The target is glutaredoxin from Clostridia.

Target sequence: MVEITVFGSGDSRGHEGCNCGCGHAHSMREAAEVLKKALLEKFGDQVSFRYVDVFSEDIMDFPDVMKVMNQYRLPLTVLNGEPRFHGGLSFDKISAAVAELLGVV

Starting minibinder sequence: SRREVDRLKEEVLDLLRNRRGFPPSMIDLIPGFYGYLEFISGQSARIRRKVIPVVRKKLKEVKEEEAAVKANQ

This is the structural model for those sequences.
Amino acid sequence: MVEITVFGSGDSRGHEGCNCGCGHAHSMREAAEVLKKALLEKFGDQVSFRYVDVFSEDIMDFPDVMKVMNQYRLPLTVLNGEPRFHGGLSFDKISAAVAELLGVV
Amino acid sequence: SRREVDRLKEEVLDLLRNRRGFPPSMIDLIPGFYGYLEFISGQSARIRRKVIPVVRKKLKEVKEEEAAVKANQ
């Protein structure tokens, strides 16, 4: 089983104001939810998925991430405790990395 | 609120200076606090006001844990 954790800003809003990088981006939480559904549909019980708001108490469960998070751009994707992607959420990249970790070449 | 982040950083640095007496659980957490405080110092004042109480609460718990360990030595 591959543990997928996405760290994002809980300051994402359902309203715009948004030239925050791309002009048409969904909030990080919403993008993570779309990603979660797609990954669970593809991999089923082989993956677990958690979104963590870095500005909530939940971040305190991740001291290793806290230590290095200033070096990465959000959203940060961590697979089995290892930072793998940052600055965006790509189903294709994450799906390929998950398949590799599961031994499906 | 930026001053409060600076005060918290100084508290964490003081804890790091005393790390010889730390239990293993604190040795991992304290660098995390410093890295997180560095991260939030670059955020807006609204974000800093939101997260400073969370950091203070957790830091208090860490200090209480340290005191309990010292009392058992």
């Amino acid at each position: 089983m591959v543990e997928i954790t996405v760290f994002g800003s809980g300051d994402s809003r359902g309203h715009e104001g948004c030239n925050c990088g791309c002009g048409h981006a969904h909030s990080m939480r919403e993008a993570a939810e779309v990603l979660k559904k797609a990954l669970l549909e593809k991999f089923g019980d082989q993956v677990s998925f958690r979104y963590v708001d870095v500005f909530s108490e939940d971040i305190m469960d991740f001291p290793d991430v806290m230590k290095v998070m200033n070096q990465y751009r959000l959203p940060l994707t961590v697979l089995n405790g290892e930072p793998r992607f940052h600055g965006g959420l790509s189903f294709d990249k994450i799906s390929a990395a998950v398949a590799e970790l599961l031994g499906v070449v | 609120s930026r001053r409060e982040v600076d005060r918290l950083k100084e508290e964490v640095l003081d804890l790091l200076r005393n790390r010889r007496g730390f239990p293993p659980s604190m040795i991992d957490l304290i660098p995390g606090f410093y890295g997180y405080l560095e991260f939030i110092s670059g955020q807006s004042a609204r974000i800093r006001r939101k997260v400073i109480p969370v950091v203070r609460k957790k830091l208090k718990e860490v200090k209480e844990e340290e005191a309990a360990v010292k009392a058992n030595q």

All structures and binding outcomes here are computed predictions, with no experimental measurement behind them.

Binder K57, in helix 3, forms a salt bridge with target E57. What does the substitution K57T do?

Predicted binding is essentially unchanged, so the starting design remains the parent, the best design so far, on which each variant is built. T57 makes no lasting contact with the target, which suggests that this salt bridge contributes little.

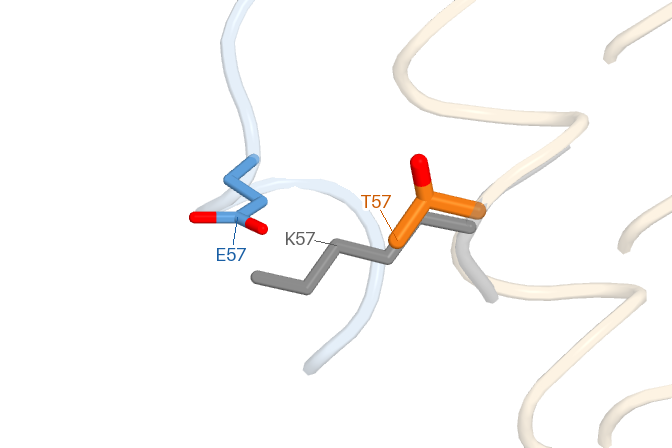
K57T is shown beside target E57, with the old side chain in gray, the new one in orange and target residues in blue. Only one of the repeated predictions is pictured each time, with dashes for its possible hydrogen bonds; the text goes by what most predictions agree on, which may be fewer bonds.

Binder G32, in helix 2, only grazes target P63, M66 and K67. How does G32Q fare?

The variant is predicted to bind worse and is set aside. It cannot be placed reliably on the target, so its contacts are unknown. One possibility is that glycine, having no side chain, allows a close approach that glutamine hinders.

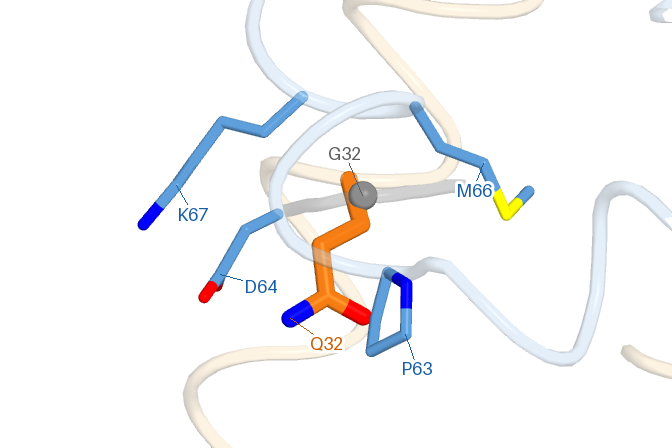
G32Q is shown with target P63, D64, M66 and K67.

The ring of binder F33, in helix 2, rests against target M60 and M66. What follows from F33S?

Predicted binding stays about the same, and the parent is kept. S33 makes only glancing contact with target M66, while binder D28 comes to lie against target P63. The ring seems to bring little net benefit, or else the new contact offsets its loss.

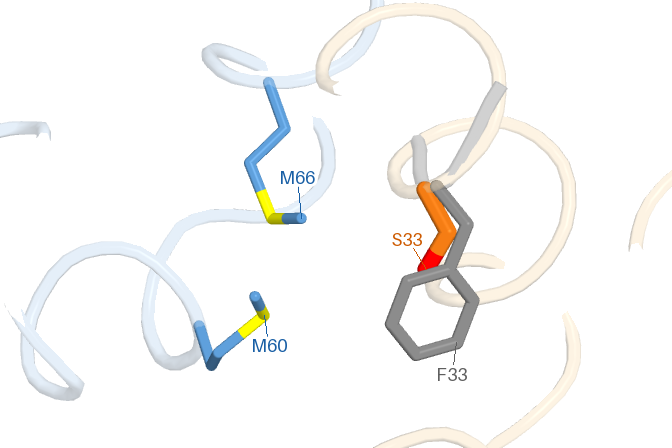
F33S is shown with target M60 and M66.

Binder I40, in helix 2, has only marginal contact with target F55. What is the effect of I40E?

It is predicted to destabilize the complex severely, and I40 stays. No dependable bound arrangement emerges. A plausible cause is the cost of putting a charge beside a hydrophobic part of the interface, though the binder's own fold could also suffer.

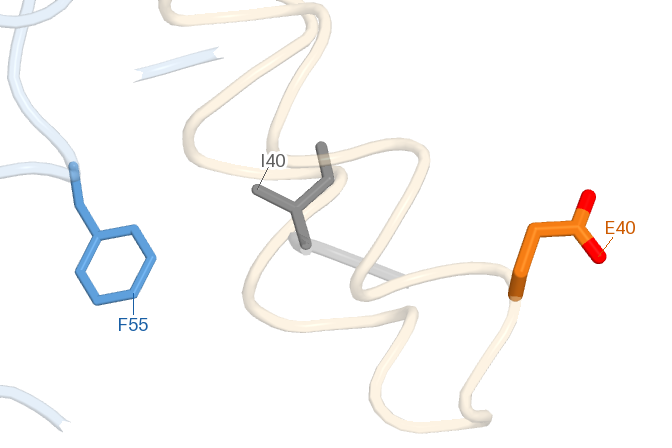
The I40E variant is laid onto the parent's pose, with target F55 drawn.

What if the same I40, at the edge of target F55, becomes aromatic through I40F?

Predicted binding is reduced, so the parent stands. F40 reaches target V54, F55 and M69, and binder K50 meets target F55. However, binder F39 trades target V54 and F55 for L74, and binder Y36 loses target M60. The added ring appears to displace neighbours that were better placed before.

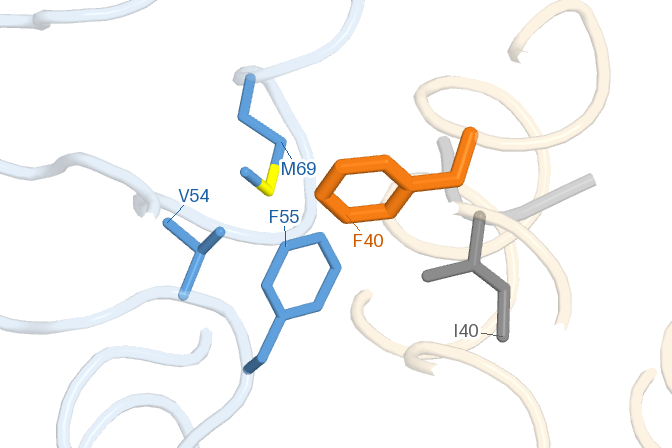
I40F is shown with target V54, F55 and M69.

Binder P31, in helix 2, lies just within reach of target K67. How does P31E compare with the parent?

This variant is predicted to bind better and becomes the parent. E31 lies along target K67 and forms a salt bridge with it, and binder D28 now pairs with that lysine too. Charge complementarity is the likely reason, and removing a proline may also steady the helix.

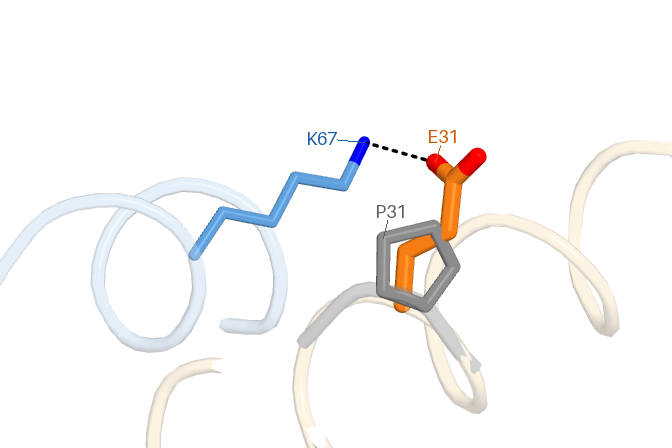
P31E is shown with target K67.

In helix 3, binder V51 sits against target F55. What does V51M do to the complex?

The substitution is predicted to stabilize it and is carried forward alongside E31. M51 contacts both target F55 and S56, and binder K50 gains a hydrogen bond to the backbone of target F55. The longer, flexible methionine probably fits this target loop more fully than valine can.

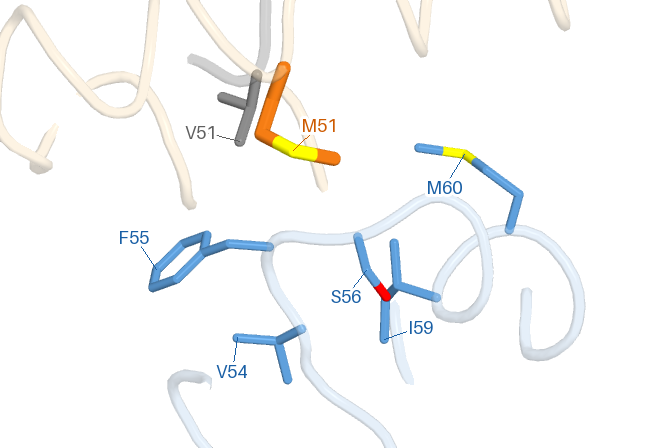
V51M is shown with target V54, F55, S56, I59 and M60.

Binder K50, in helix 3, now donates a hydrogen bond to the backbone of target F55. What happens with K50L?

There is no appreciable change in predicted binding, and K50 is retained. L50 merely brushes target F55, and binder F33 loses contact with target M66. The hydrogen bond therefore looks dispensable, which suggests that the gain from V51M owes more to the methionine's own packing.

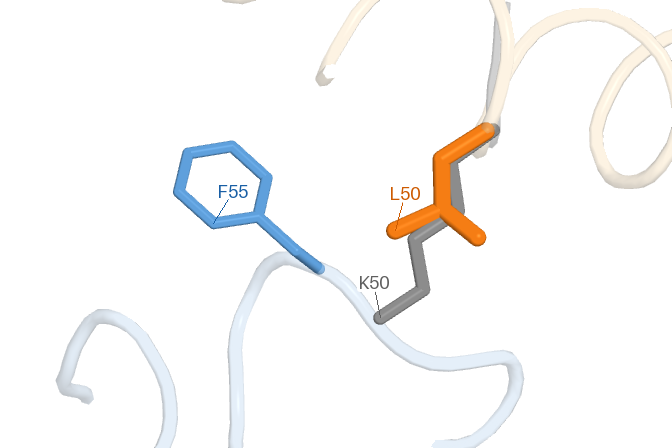
K50L is shown with target F55.

Binder F39, in helix 2, nestles among target V54, F55, M69 and N70. How does F39V perform?

It is predicted to weaken binding and is dropped. V39 keeps target F55, M69 and N70 but no longer reaches target V54. Binder I40 gains contact with target F55, while binder F33 loses target M60. Valine is hydrophobic, but apparently too small to fill the space the ring occupies.

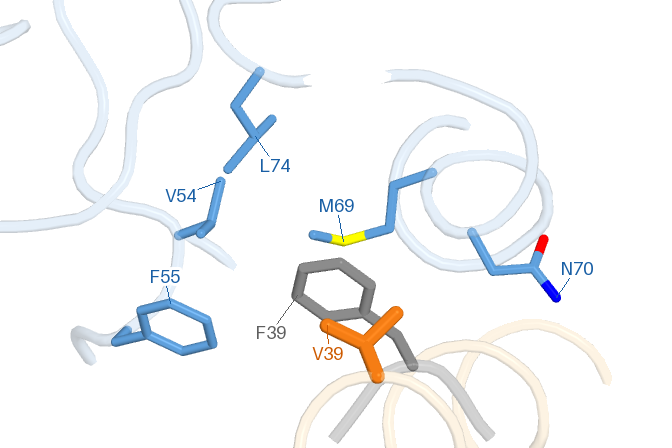
F39V is shown with target V54, F55, M69, N70 and L74.

Binder G32 still skims target P63, M66 and K67. What does G32Q do in a parent that carries E31 and M51?

Predicted binding is sharply reduced, and glycine stays. Q32 contacts target P63 and K67 and hydrogen bonds to target D64. Yet binder D28 and E31 both lose their salt bridges to target K67, and binder F33 leaves target M60. The side chain seems to intrude on a close fit, and this parent may have more to lose from that.

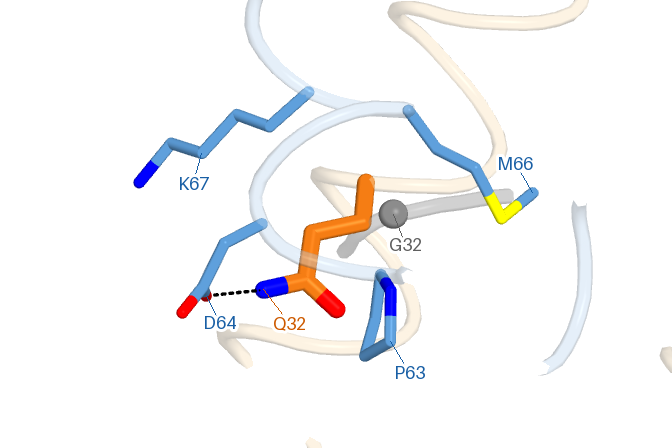
G32Q is shown with target P63, D64, M66 and K67.

F39S puts a small polar residue where the binder's ring meets target V54, F55, M69 and N70. What is the result?

The variant is predicted to bind far worse, leaving the parent in place. S39 has only faint contact with target M69 and N70. As with valine, binder I40 gains target F55 and binder F33 loses target M60. Serine presumably leaves this largely nonpolar patch poorly covered.

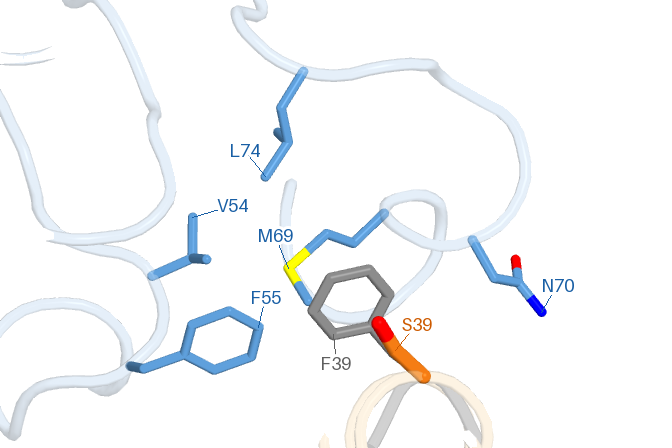
F39S is shown with target V54, F55, M69, N70 and L74.

Glutamine is a longer polar residue. How does F39Q fare in place of the binder ring that spans target V54, F55, M69 and N70?

It is predicted to destabilize the complex greatly and is not kept. Of those partners, Q39 holds only target M69. Length alone appears insufficient, since an amide is a poor match for a surface suited to a broad hydrophobic ring.

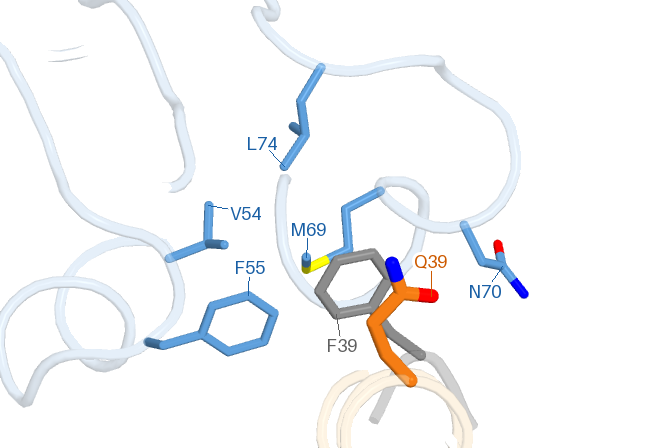
F39Q is shown with target V54, F55, M69, N70 and L74.

Binder M51 lies across target F55 and S56. What comes of M51S?

Predicted binding is reduced, so methionine remains. S51 hardly reaches target F55, and binder K50 loses its hydrogen bond. Binder Y36 parts from target M60, and binder V54 from target E57. New contacts of binder F39 with target L74 and binder K58 with target E57 do not compensate. The order of methionine, then valine, then serine suggests that nonpolar reach matters here.

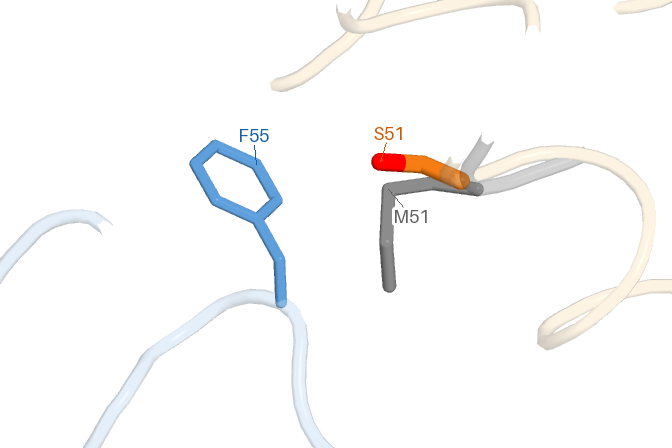
M51S is shown with target F55, with the parent binder laid onto the variant's pose.

Binder F33 leans on target M60 and M66. What does F33L do?

It is predicted to strengthen binding greatly, and the variant becomes the parent. L33 keeps the contact with target M60 and gives up M66, so the contacts alone do not explain the gain. Perhaps leucine supplies hydrophobic packing that serine lacks while avoiding crowding caused by an aromatic ring.

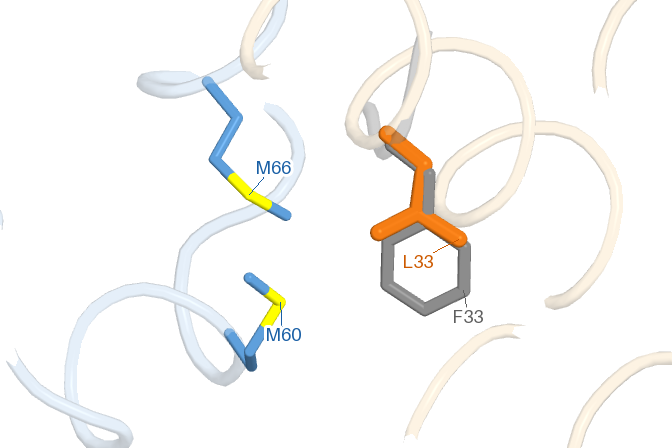
F33L is shown with target M60 and M66.

Binder F39 still contacts target V54, F55, M69 and N70. How does the same exchange, F39L, work out here?

Predicted binding is greatly reduced, and F39 stays. L39 retains target F55 and M69 but loses target V54 and N70. Binder I40 gains target F55, and target D11 picks up a salt bridge from binder R46 and a contact from binder I47, without rescuing the variant. The site seems to favor a flat aromatic ring over hydrophobicity alone. Size cannot be the whole explanation, since the smaller valine costs less, albeit in an earlier parent.

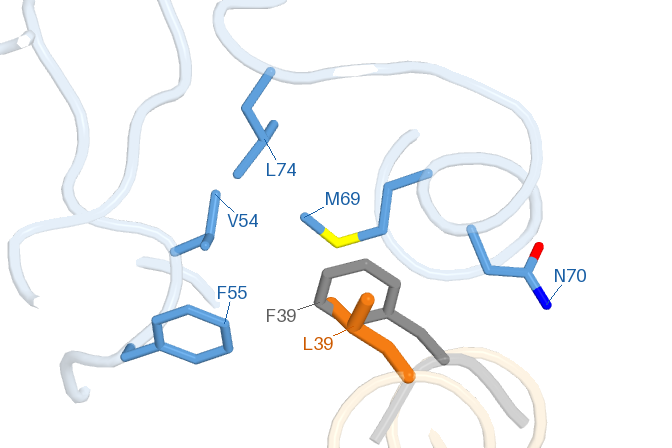
F39L is shown with target V54, F55, M69, N70 and L74.

Binder I47, in helix 3, touches target F55. What is the effect of I47T?

The variant is predicted to bind about as well as the parent, which is kept. T47 still touches target F55. Threonine branches at the same carbon as isoleucine and may preserve enough of its shape for this contact.

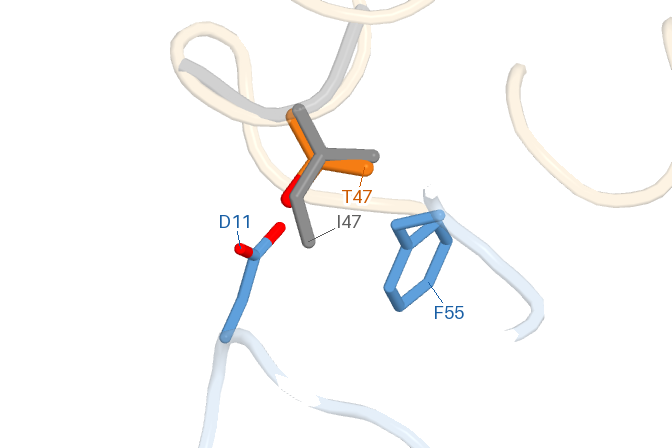
I47T is shown with target D11 and F55.

Binder L33 sits against target M60. How does the complex respond to L33W?

The substitution is predicted to destabilize it strongly, so leucine stays. W33 contacts target M66 instead of M60. Binder L29 gains target P63, binder R46 forms a salt bridge with target D11, and binder D28 is no longer near the like charge of target D64. These seemingly helpful changes may reflect a binder shifted by a side chain too bulky for the site.

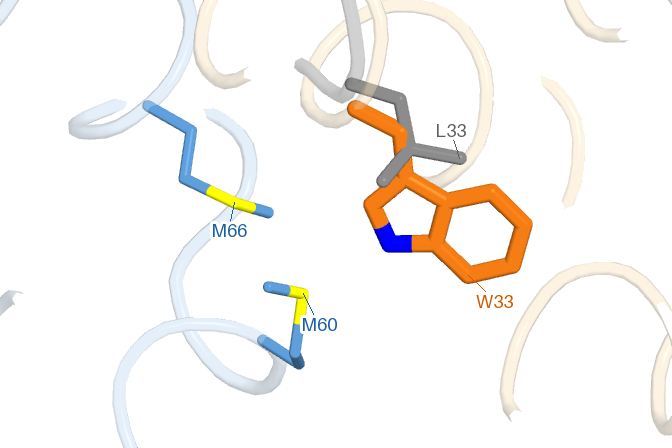
L33W is shown with target M60 and M66.

The best design of the series carries P31E, F33L and V51M. It is predicted to bind far better than the starting design, and its interface is modelled with confidence.

Final sequence: SRREVDRLKEEVLDLLRNRRGFPPSMIDLIEGLYGYLEFISGQSARIRRKMIPVVRKKLKEVKEEEAAVKANQ

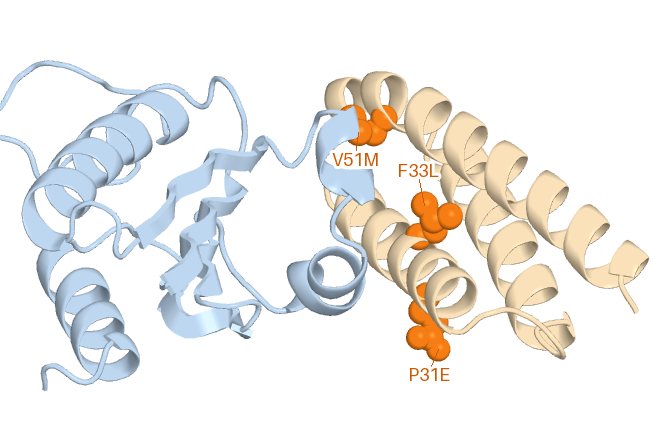
The final complex is shown with the target in pale blue, the binder in pale orange and the side chains changed by P31E, F33L and V51M as orange spheres.

The predictions favor a binder that covers the target's hydrophobic surface around V54, F55, M60 and M69 with closely fitted side chains. In binder helix 2, position 39 favors phenylalanine over every alternative tried, and position 33 favors a medium-sized leucine against target M60. Binder Y36 hydrogen bonds to the backbone of target V54 and contacts target I59, M60, M66 and M69, though no variant tests it directly. In helix 3, a long nonpolar residue at position 51 suits target F55 and S56. Glutamate at binder position 31, joined by D28, complements target K67.

Binder positions 47, 50 and 57 appear more forgiving, each tolerating the one substitution tried. The predictions argue against glutamine in place of binder G32, tryptophan at 33, aliphatic or polar replacements at 39, glutamate or phenylalanine at 40, and serine at 51. They favor added contacts only where the surrounding hydrophobic packing and the pairing with target K67 are preserved.